The target is a MoaD/ThiS family protein from a Deltaproteobacteria bacterium.

Target sequence: MTSRKKRLSLRYVGHIAFLTGKSREAVELDETEDISDLIARLDERYPGLKDLFMPKGGVFNSRTGILVRRAGQPTFSVIDEGERVEDGDIITLW

Starting binder sequence: SKKKKKKLVKAAYKIIKLIKKANPNGDDDYIEDLYDLVQAIEKDGEKYAEILYEQGLIFLKSKPGAGKKFVATFKKLLKELEKILNQ

Structure prediction before any mutation:
């Protein structure tokens, strides 16, 4: 009945917080969705957000960053638009 | 280079510690996010030190009532980080 969902905790910092009007947000993604899907969903809600991170589709902006804090691992940066996300990830947009 | 990254990480920690002192009852999540940024410097490169530098400039603007000694110290730390970035 219920599809598998991933619940993520987003943190918006600096210019990103200005664009979204908030410092944090919880988002749910389907099990198969990745970072590019997350950014697309955020861009629908906050027009212009995708251009800040991926102004040339598939190429991350050198002046912004996406960091993932995942249980049991050191924090890592997203360098690939197909990066997977896991339930419970804290994702900070800089 | 590994030597440059070590210098950047050391300089970054000094900045974050000063931010933490300025906000003793502040948002612990923000401080944790800053430490995540330092881990990104070490693991994934100096781009994240540039991001930290910009965050430091934003933080300094958000404290217009800070004492002259705090502001001078904070600016010195940012200049140190910038100097390492330009090496």
């Amino acid at each position: 009945m219920t599809s598998r969902k991933k619940r993520l905790s987003l943190r918006y910092v600096g210019h990103i917080a200005f664009l979204t009007g908030k410092s944090r947000e919880a988002v749910e993604l389907d099990e198969t969705e990745d970072i590019s899907d997350l950014i697309a969903r955020l861009d629908e809600r906050y027009p212009g957000l995708k251009d800040l991170f991926m102004p040339k589709g598939g190429v991350f902006n050198s002046r912004t960053g996406i960091l993932v804090r995942r249980a049991g691992q050191p924090t890592f940066s997203v360098i690939d638009e197909g990066e997977r996300v896991e339930d419970g990830d804290i994702i900070t947009l800089w | 280079s590994k030597k440059k990254k070590k210098k950047l990480v050391k300089a970054a920690y000094k900045i974050i510690k000063l931010i933490k002192k300025a906000n003793p009852n502040g948002d612990d999540d923000y401080i944790e996010d800053l430490y995540d940024l330092v881990q990104a410097i070490e693991k994934d490169g100096e781009k994240y030190a540039e991001i930290l530098y910009e965050q430091g400039l934003i933080f300094l603007k958000s404290k217009p009532g800070a004492g002259k000694k705090f502001v001078a110290t904070f600016k010195k730390l940012l200049k140190e980080l910038e100097k390492i970035l330009n090496q």

All structures and binding outcomes described here were predicted by a model, not measured.

## Variant 1: position 55

The binder received asparagine in place of Gln55, a third-helix residue that lay against the target's Trp94. The predicted effect was positive, and this became the working design. Asn55 kept that contact and added a hydrogen bond to the backbone of target Gly14, suggesting that the shorter amide fitted better.

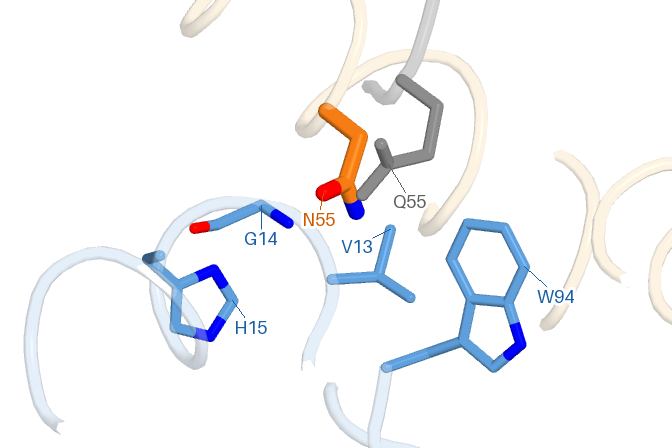
Asparagine in place of Gln55 near target Gly14 and Trp94, with the old side chain gray, the new one orange and target residues blue. Each close-up shows one of several predicted models, with close polar atoms joined by dashes; a bond that most other predictions lack is treated as absent in the text.

## Variant 2: position 43

Methionine went in place of Lys43, which grazed target Thr75 and Phe76 from the second helix. The edit was predicted to be deleterious and was dropped. Met43 only brushed Thr75, and binder Asp27 lost its salt bridge to target Arg24. A greasy side chain apparently found little to grip here.

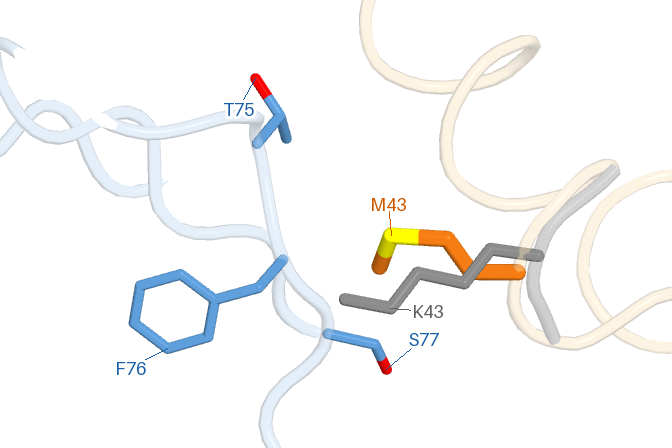
Methionine in place of Lys43, beside target Thr75 and Phe76.

## Variant 3: positions 34 and 37

This variant had glutamate in place of Leu34 and isoleucine in place of Leu37, both of which had packed against target Trp94. It was far less likely to bind, by the model, and was discarded. No reliable pose emerged. Burying a charge beside the indole ring was probably costly, though isoleucine may have contributed.

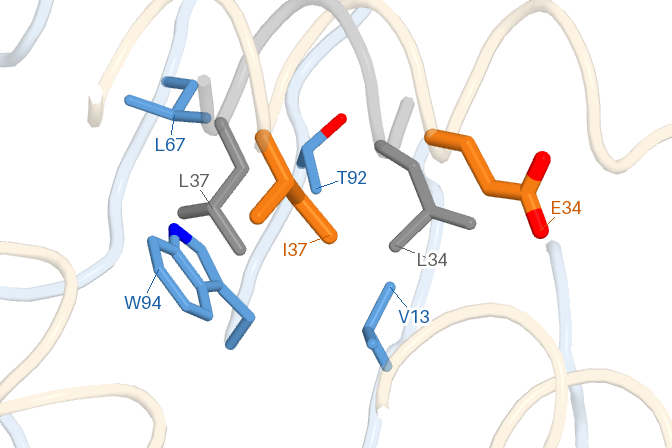
Glutamate in place of Leu34 and isoleucine in place of Leu37, near target Leu67 and Trp94.

## Variant 4: positions 33 and 34

The edits were tyrosine in place of Asp33 and isoleucine in place of Leu34. Both old residues touched target Trp94, and Asp33 also contacted Thr92 and formed salt bridges with Arg11 and Arg69. The predicted effect was strongly negative, so neither edit was kept. The model could not place the binder with confidence. Lost charge pairing, added bulk or altered packing could each have been responsible.

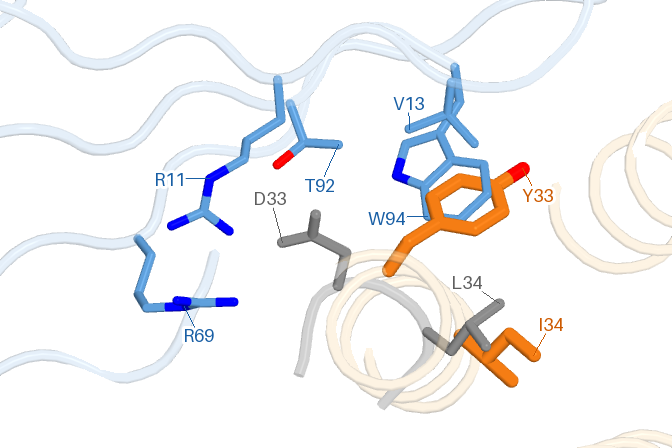
Tyrosine in place of Asp33 and isoleucine in place of Leu34, overlaid on the earlier pose near target Arg11, Arg69 and Trp94.

## Variant 5: positions 40 and 50

Valine in place of Ala40, which touched target Leu67, came with glutamine in place of Glu50, which had no lasting contact. The modelled interface improved, and both edits entered the working design. Val40 reached target Thr75 and Phe76 as well as Leu67, while Gln50 stayed clear. Fuller hydrophobic packing was a plausible but unisolated cause. The gain came despite binder Asp27 losing its bridge to target Arg24.

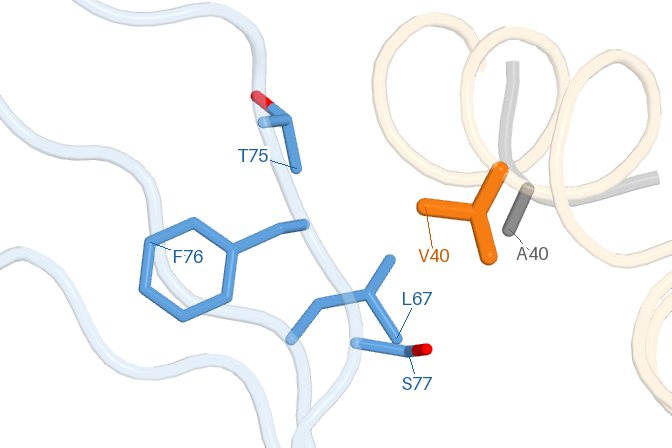
Valine in place of Ala40, among target Leu67, Thr75 and Phe76.

## Variant 6: positions 43 and 54

Next came glutamine in place of Lys43, which skimmed target Thr75, and aspartate in place of Glu54, which paired with target Arg63. Together they were expected to enhance affinity and were carried forward. Gln43 hydrogen-bonded to the Thr75 backbone, Asp54 preserved the salt bridge, and binder Gln50 settled against Arg63. An amide may have suited the exposed backbone better than lysine or methionine, although either edit could explain the gain.

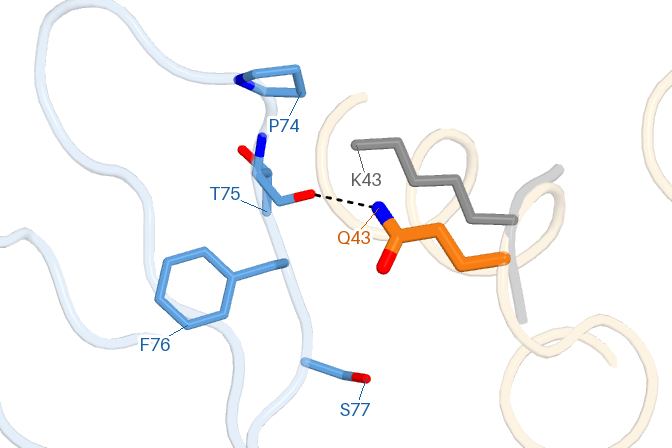
Glutamine in place of Lys43, alongside target Thr75 and Phe76.

## Variant 7: positions 33 and 40

Here alanine stood in place of Asp33, the partner of target Arg11, Arg69, Thr92 and Trp94, and threonine in place of Val40, which met target Leu67, Thr75 and Phe76. The modelled interface deteriorated sharply, and the working design stayed unchanged. Ala33 retained only Trp94, and Thr40 only Leu67. Losing both charge pairing and hydrophobic coverage likely explained the drop.

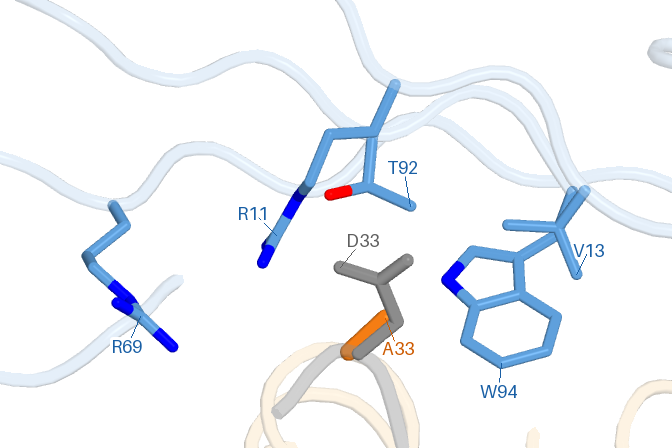
Alanine in place of Asp33, near target Arg11, Arg69 and Trp94.

## Variant 8: position 33

Proline in place of Asp33 altered the same link to the target's arginines, Thr92 and Trp94, this time alone. The edit was expected to reduce affinity and was not retained. Pro33 packed against target Val13, Thr92 and Trp94 but formed no salt bridges. Packing apparently could not replace the charge, and proline may also have strained the helix.

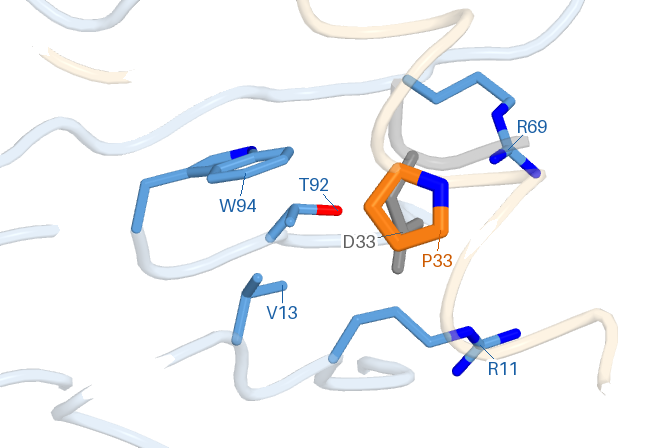
Proline in place of Asp33, with target Arg11, Val13, Thr92 and Trp94.

## Variant 9: position 55

Glutamine in place of Asn55, which rested on target Trp94, restored the starting residue. The predicted effect was negative, so asparagine stayed. Gln55 still touched Trp94 and binder Tyr48 gained target Gly65, but binder Leu37 and Ile58 lost target Leu67 and Phe18, respectively. The longer side chain seemed to disturb the surrounding fit.

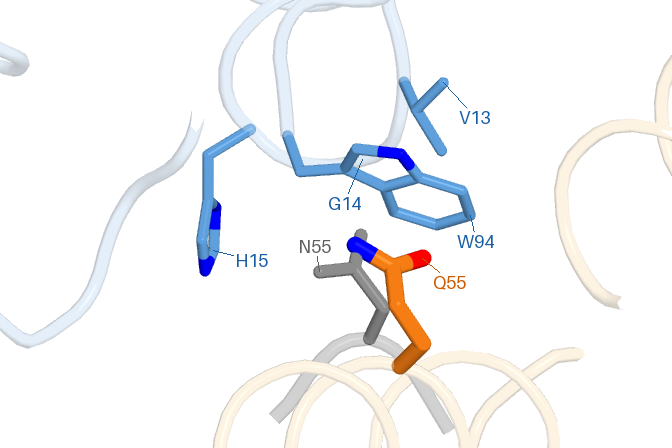
Glutamine in place of Asn55, near target Gly14 and Trp94.

## Variant 10: positions 33 and 36

This variant carried lysine in place of Asp33 and asparagine in place of Asp36. Asp33 bridged to target Arg11 and Arg69, while Asp36 bridged to Arg69 and hydrogen-bonded to Thr75. The pair was predicted to be severely deleterious and was rejected. No dependable pose was found, probably because the edits removed attraction to the arginines and introduced repulsion.

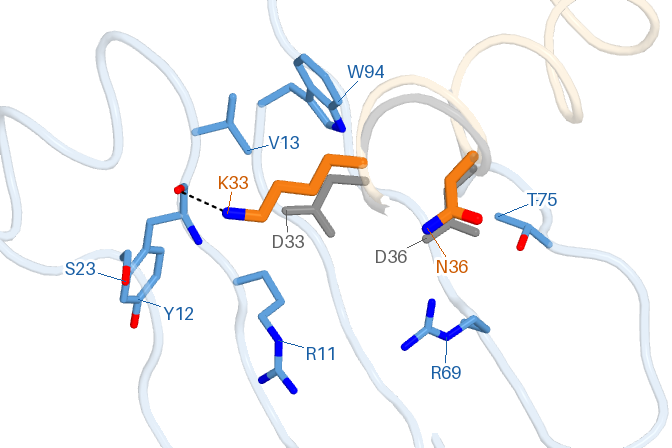
Lysine in place of Asp33 and asparagine in place of Asp36, with target Arg11, Arg69 and Thr75.

## Variant 11: positions 51 and 55

Phenylalanine in place of Ile51 accompanied threonine in place of Asn55. Both old residues contacted target Trp94, and Ile51 also met Arg63 and Thr64. By the model, binding became much less likely, and the variant was set aside. Phe51 added target Gly65 and Thr55 hydrogen-bonded to Trp94, yet binder Tyr30, Glu32 and Asp33 lost target Val13, Arg11 and Thr92, respectively. The local gains may have displaced the second helix.

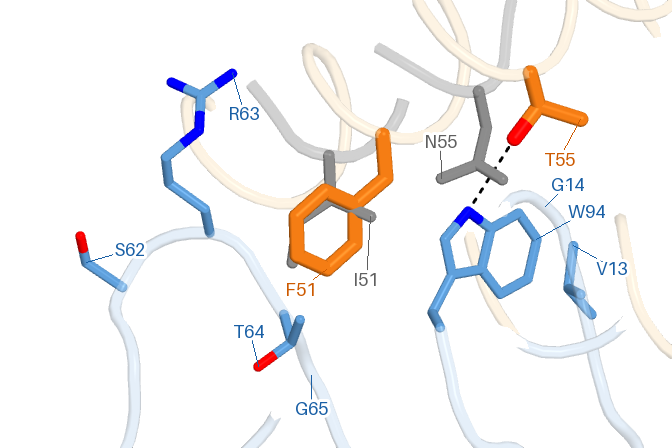
Phenylalanine in place of Ile51 and threonine in place of Asn55, near target Thr64, Gly65 and Trp94.

## Variant 12: positions 11 and 48

The binder took isoleucine in place of Ala11, a first-helix residue without stable target contact, and histidine in place of Tyr48, which lay on target Leu67 and Ser77. The combination was predicted to be beneficial and became the working design. Ile11 remained off the interface, and His48 kept only Ser77. Binder Glu32 gained packing on target Arg69 as Asp33 lost its bridge there. These contacts did not clearly explain the improvement.

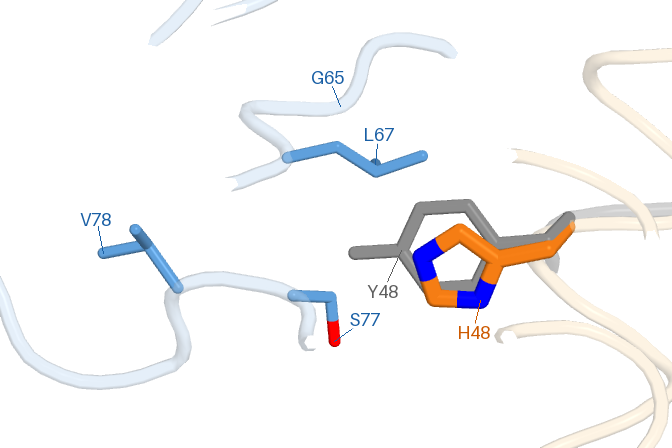
Histidine in place of Tyr48, near target Leu67 and Ser77.

## Variant 13: position 45

Proline went in place of Gly45, at the start of the third helix and without a regular target partner. The modelled interface deteriorated greatly, so glycine remained. Pro45 also stayed off the target, but contacts shifted widely: binder Asp33 paired with target Arg24, while Tyr30 left target Trp94 and Gln43 lost its hydrogen bond. The rigid proline may have changed how the helices sat.

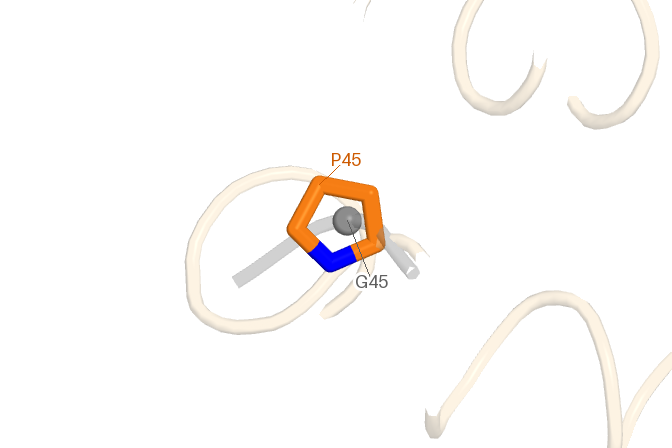
Proline in place of Gly45, with no target residue close enough to draw.

## Variant 14: positions 58 and 72

Leucine in place of Ile58, which covered target Gly14, His15 and Phe18, was combined with glycine in place of Ala72, away from the target in the fourth helix. Affinity was expected to fall, and both edits were dropped. Leu58 missed Phe18, and binder Tyr30 lost target Trp94. Leucine's shape may have fitted less well, or glycine may have loosened its helix.

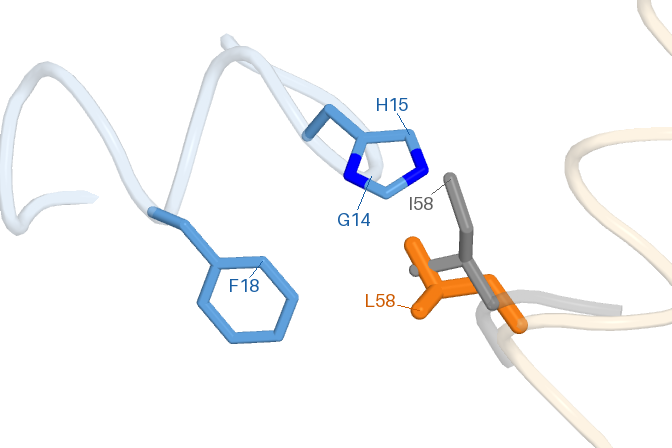
Leucine in place of Ile58, beside target Gly14, His15 and Phe18.

## Variant 15: positions 30 and 57

The edits were phenylalanine in place of Tyr30, which packed against target Val13 and Trp94, and alanine in place of Leu57, which made no consistent contact. They were predicted to be neutral and were not adopted. Phe30 kept both partners and Ala57 had none, suggesting that the tyrosine hydroxyl was dispensable.

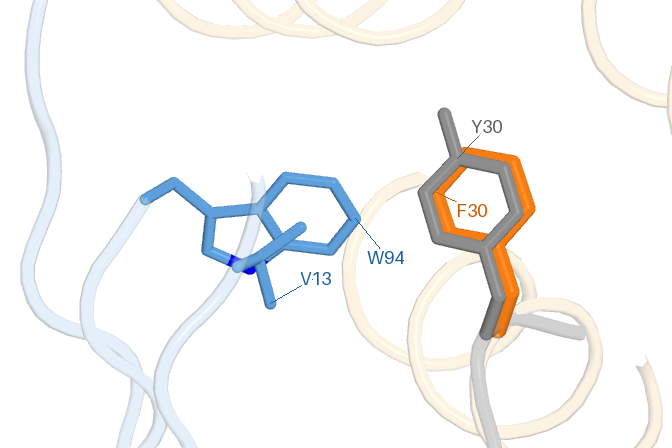
Phenylalanine in place of Tyr30, against target Val13 and Trp94.

## Variant 16: position 30

Glutamate in place of Tyr30 changed the same contact with target Val13 and Trp94. The predicted effect was large and negative, and tyrosine stayed. Glu30 merely grazed target Ser23 and Arg24, while binder Asp33 and Leu34 lost Trp94. The aromatic ring had probably helped seat this helix on the hydrophobic patch.

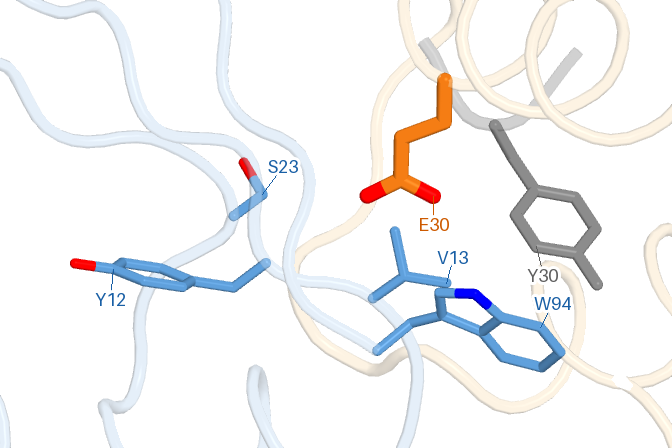
Glutamate in place of Tyr30, with target Val13, Ser23 and Trp94.

## Variant 17: positions 30 and 55

Lysine in place of Tyr30 was paired with isoleucine in place of Asn55. Both old residues touched target Trp94, and Tyr30 also Val13. The variant was expected to reduce affinity greatly and was discarded. Its pose was too uncertain to read. Losing the ring was a plausible cause, as with glutamate, but isoleucine could have shared the blame.

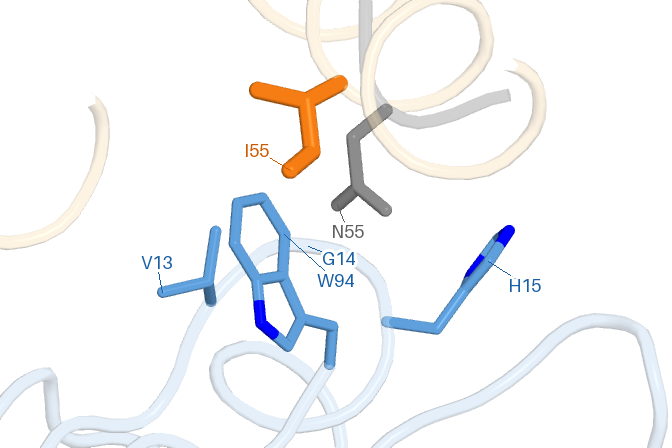
Isoleucine in place of Asn55, near target Gly14 and Trp94.

## What the target wants

The best design was variant 12, with a confidently modelled interface and far better predicted binding than the start. It carried the edits that gave Ile11, Val40, Gln43, His48, Gln50, Asp54 and Asn55.

Final binder sequence: SKKKKKKLVKIAYKIIKLIKKANPNGDDDYIEDLYDLVQVIEQDGEKHAQILYDNGLIFLKSKPGAGKKFVATFKKLLKELEKILNQ

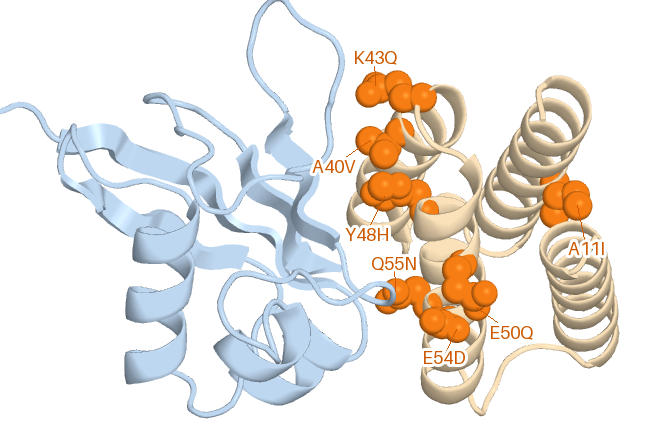
The final complex, with the target pale blue, the binder pale orange and side chains that differ from the start as orange spheres.

The predictions favored a hydrophobic center over target Val13, Leu67 and Trp94, supplied by an aromatic ring at binder position 30 and by Leu34, Leu37 and Ile51. Val40 extended it toward target Phe76, and Ile58 toward Phe18. Around it, the favored designs set acids against the target's arginines: Asp29 with Arg24, Glu32 and Asp33 with Arg11, Glu32 and Asp36 with Arg69, and Asp54 with Arg63. Short Asn55 suited the spot beside Trp94, while binder Gln39 and Gln43 hydrogen-bonded to target Thr75, and Lys47 to the backbone of target Asn61 and Thr64.

The predictions argued against a charge at binder position 30, removing the acid at 33, methionine at 43, proline at 45 and glutamine at 55. On evidence from paired edits only, they also disfavored a charge at 34, loss of the acid at 36, a polar residue at 40 and extra bulk at 51.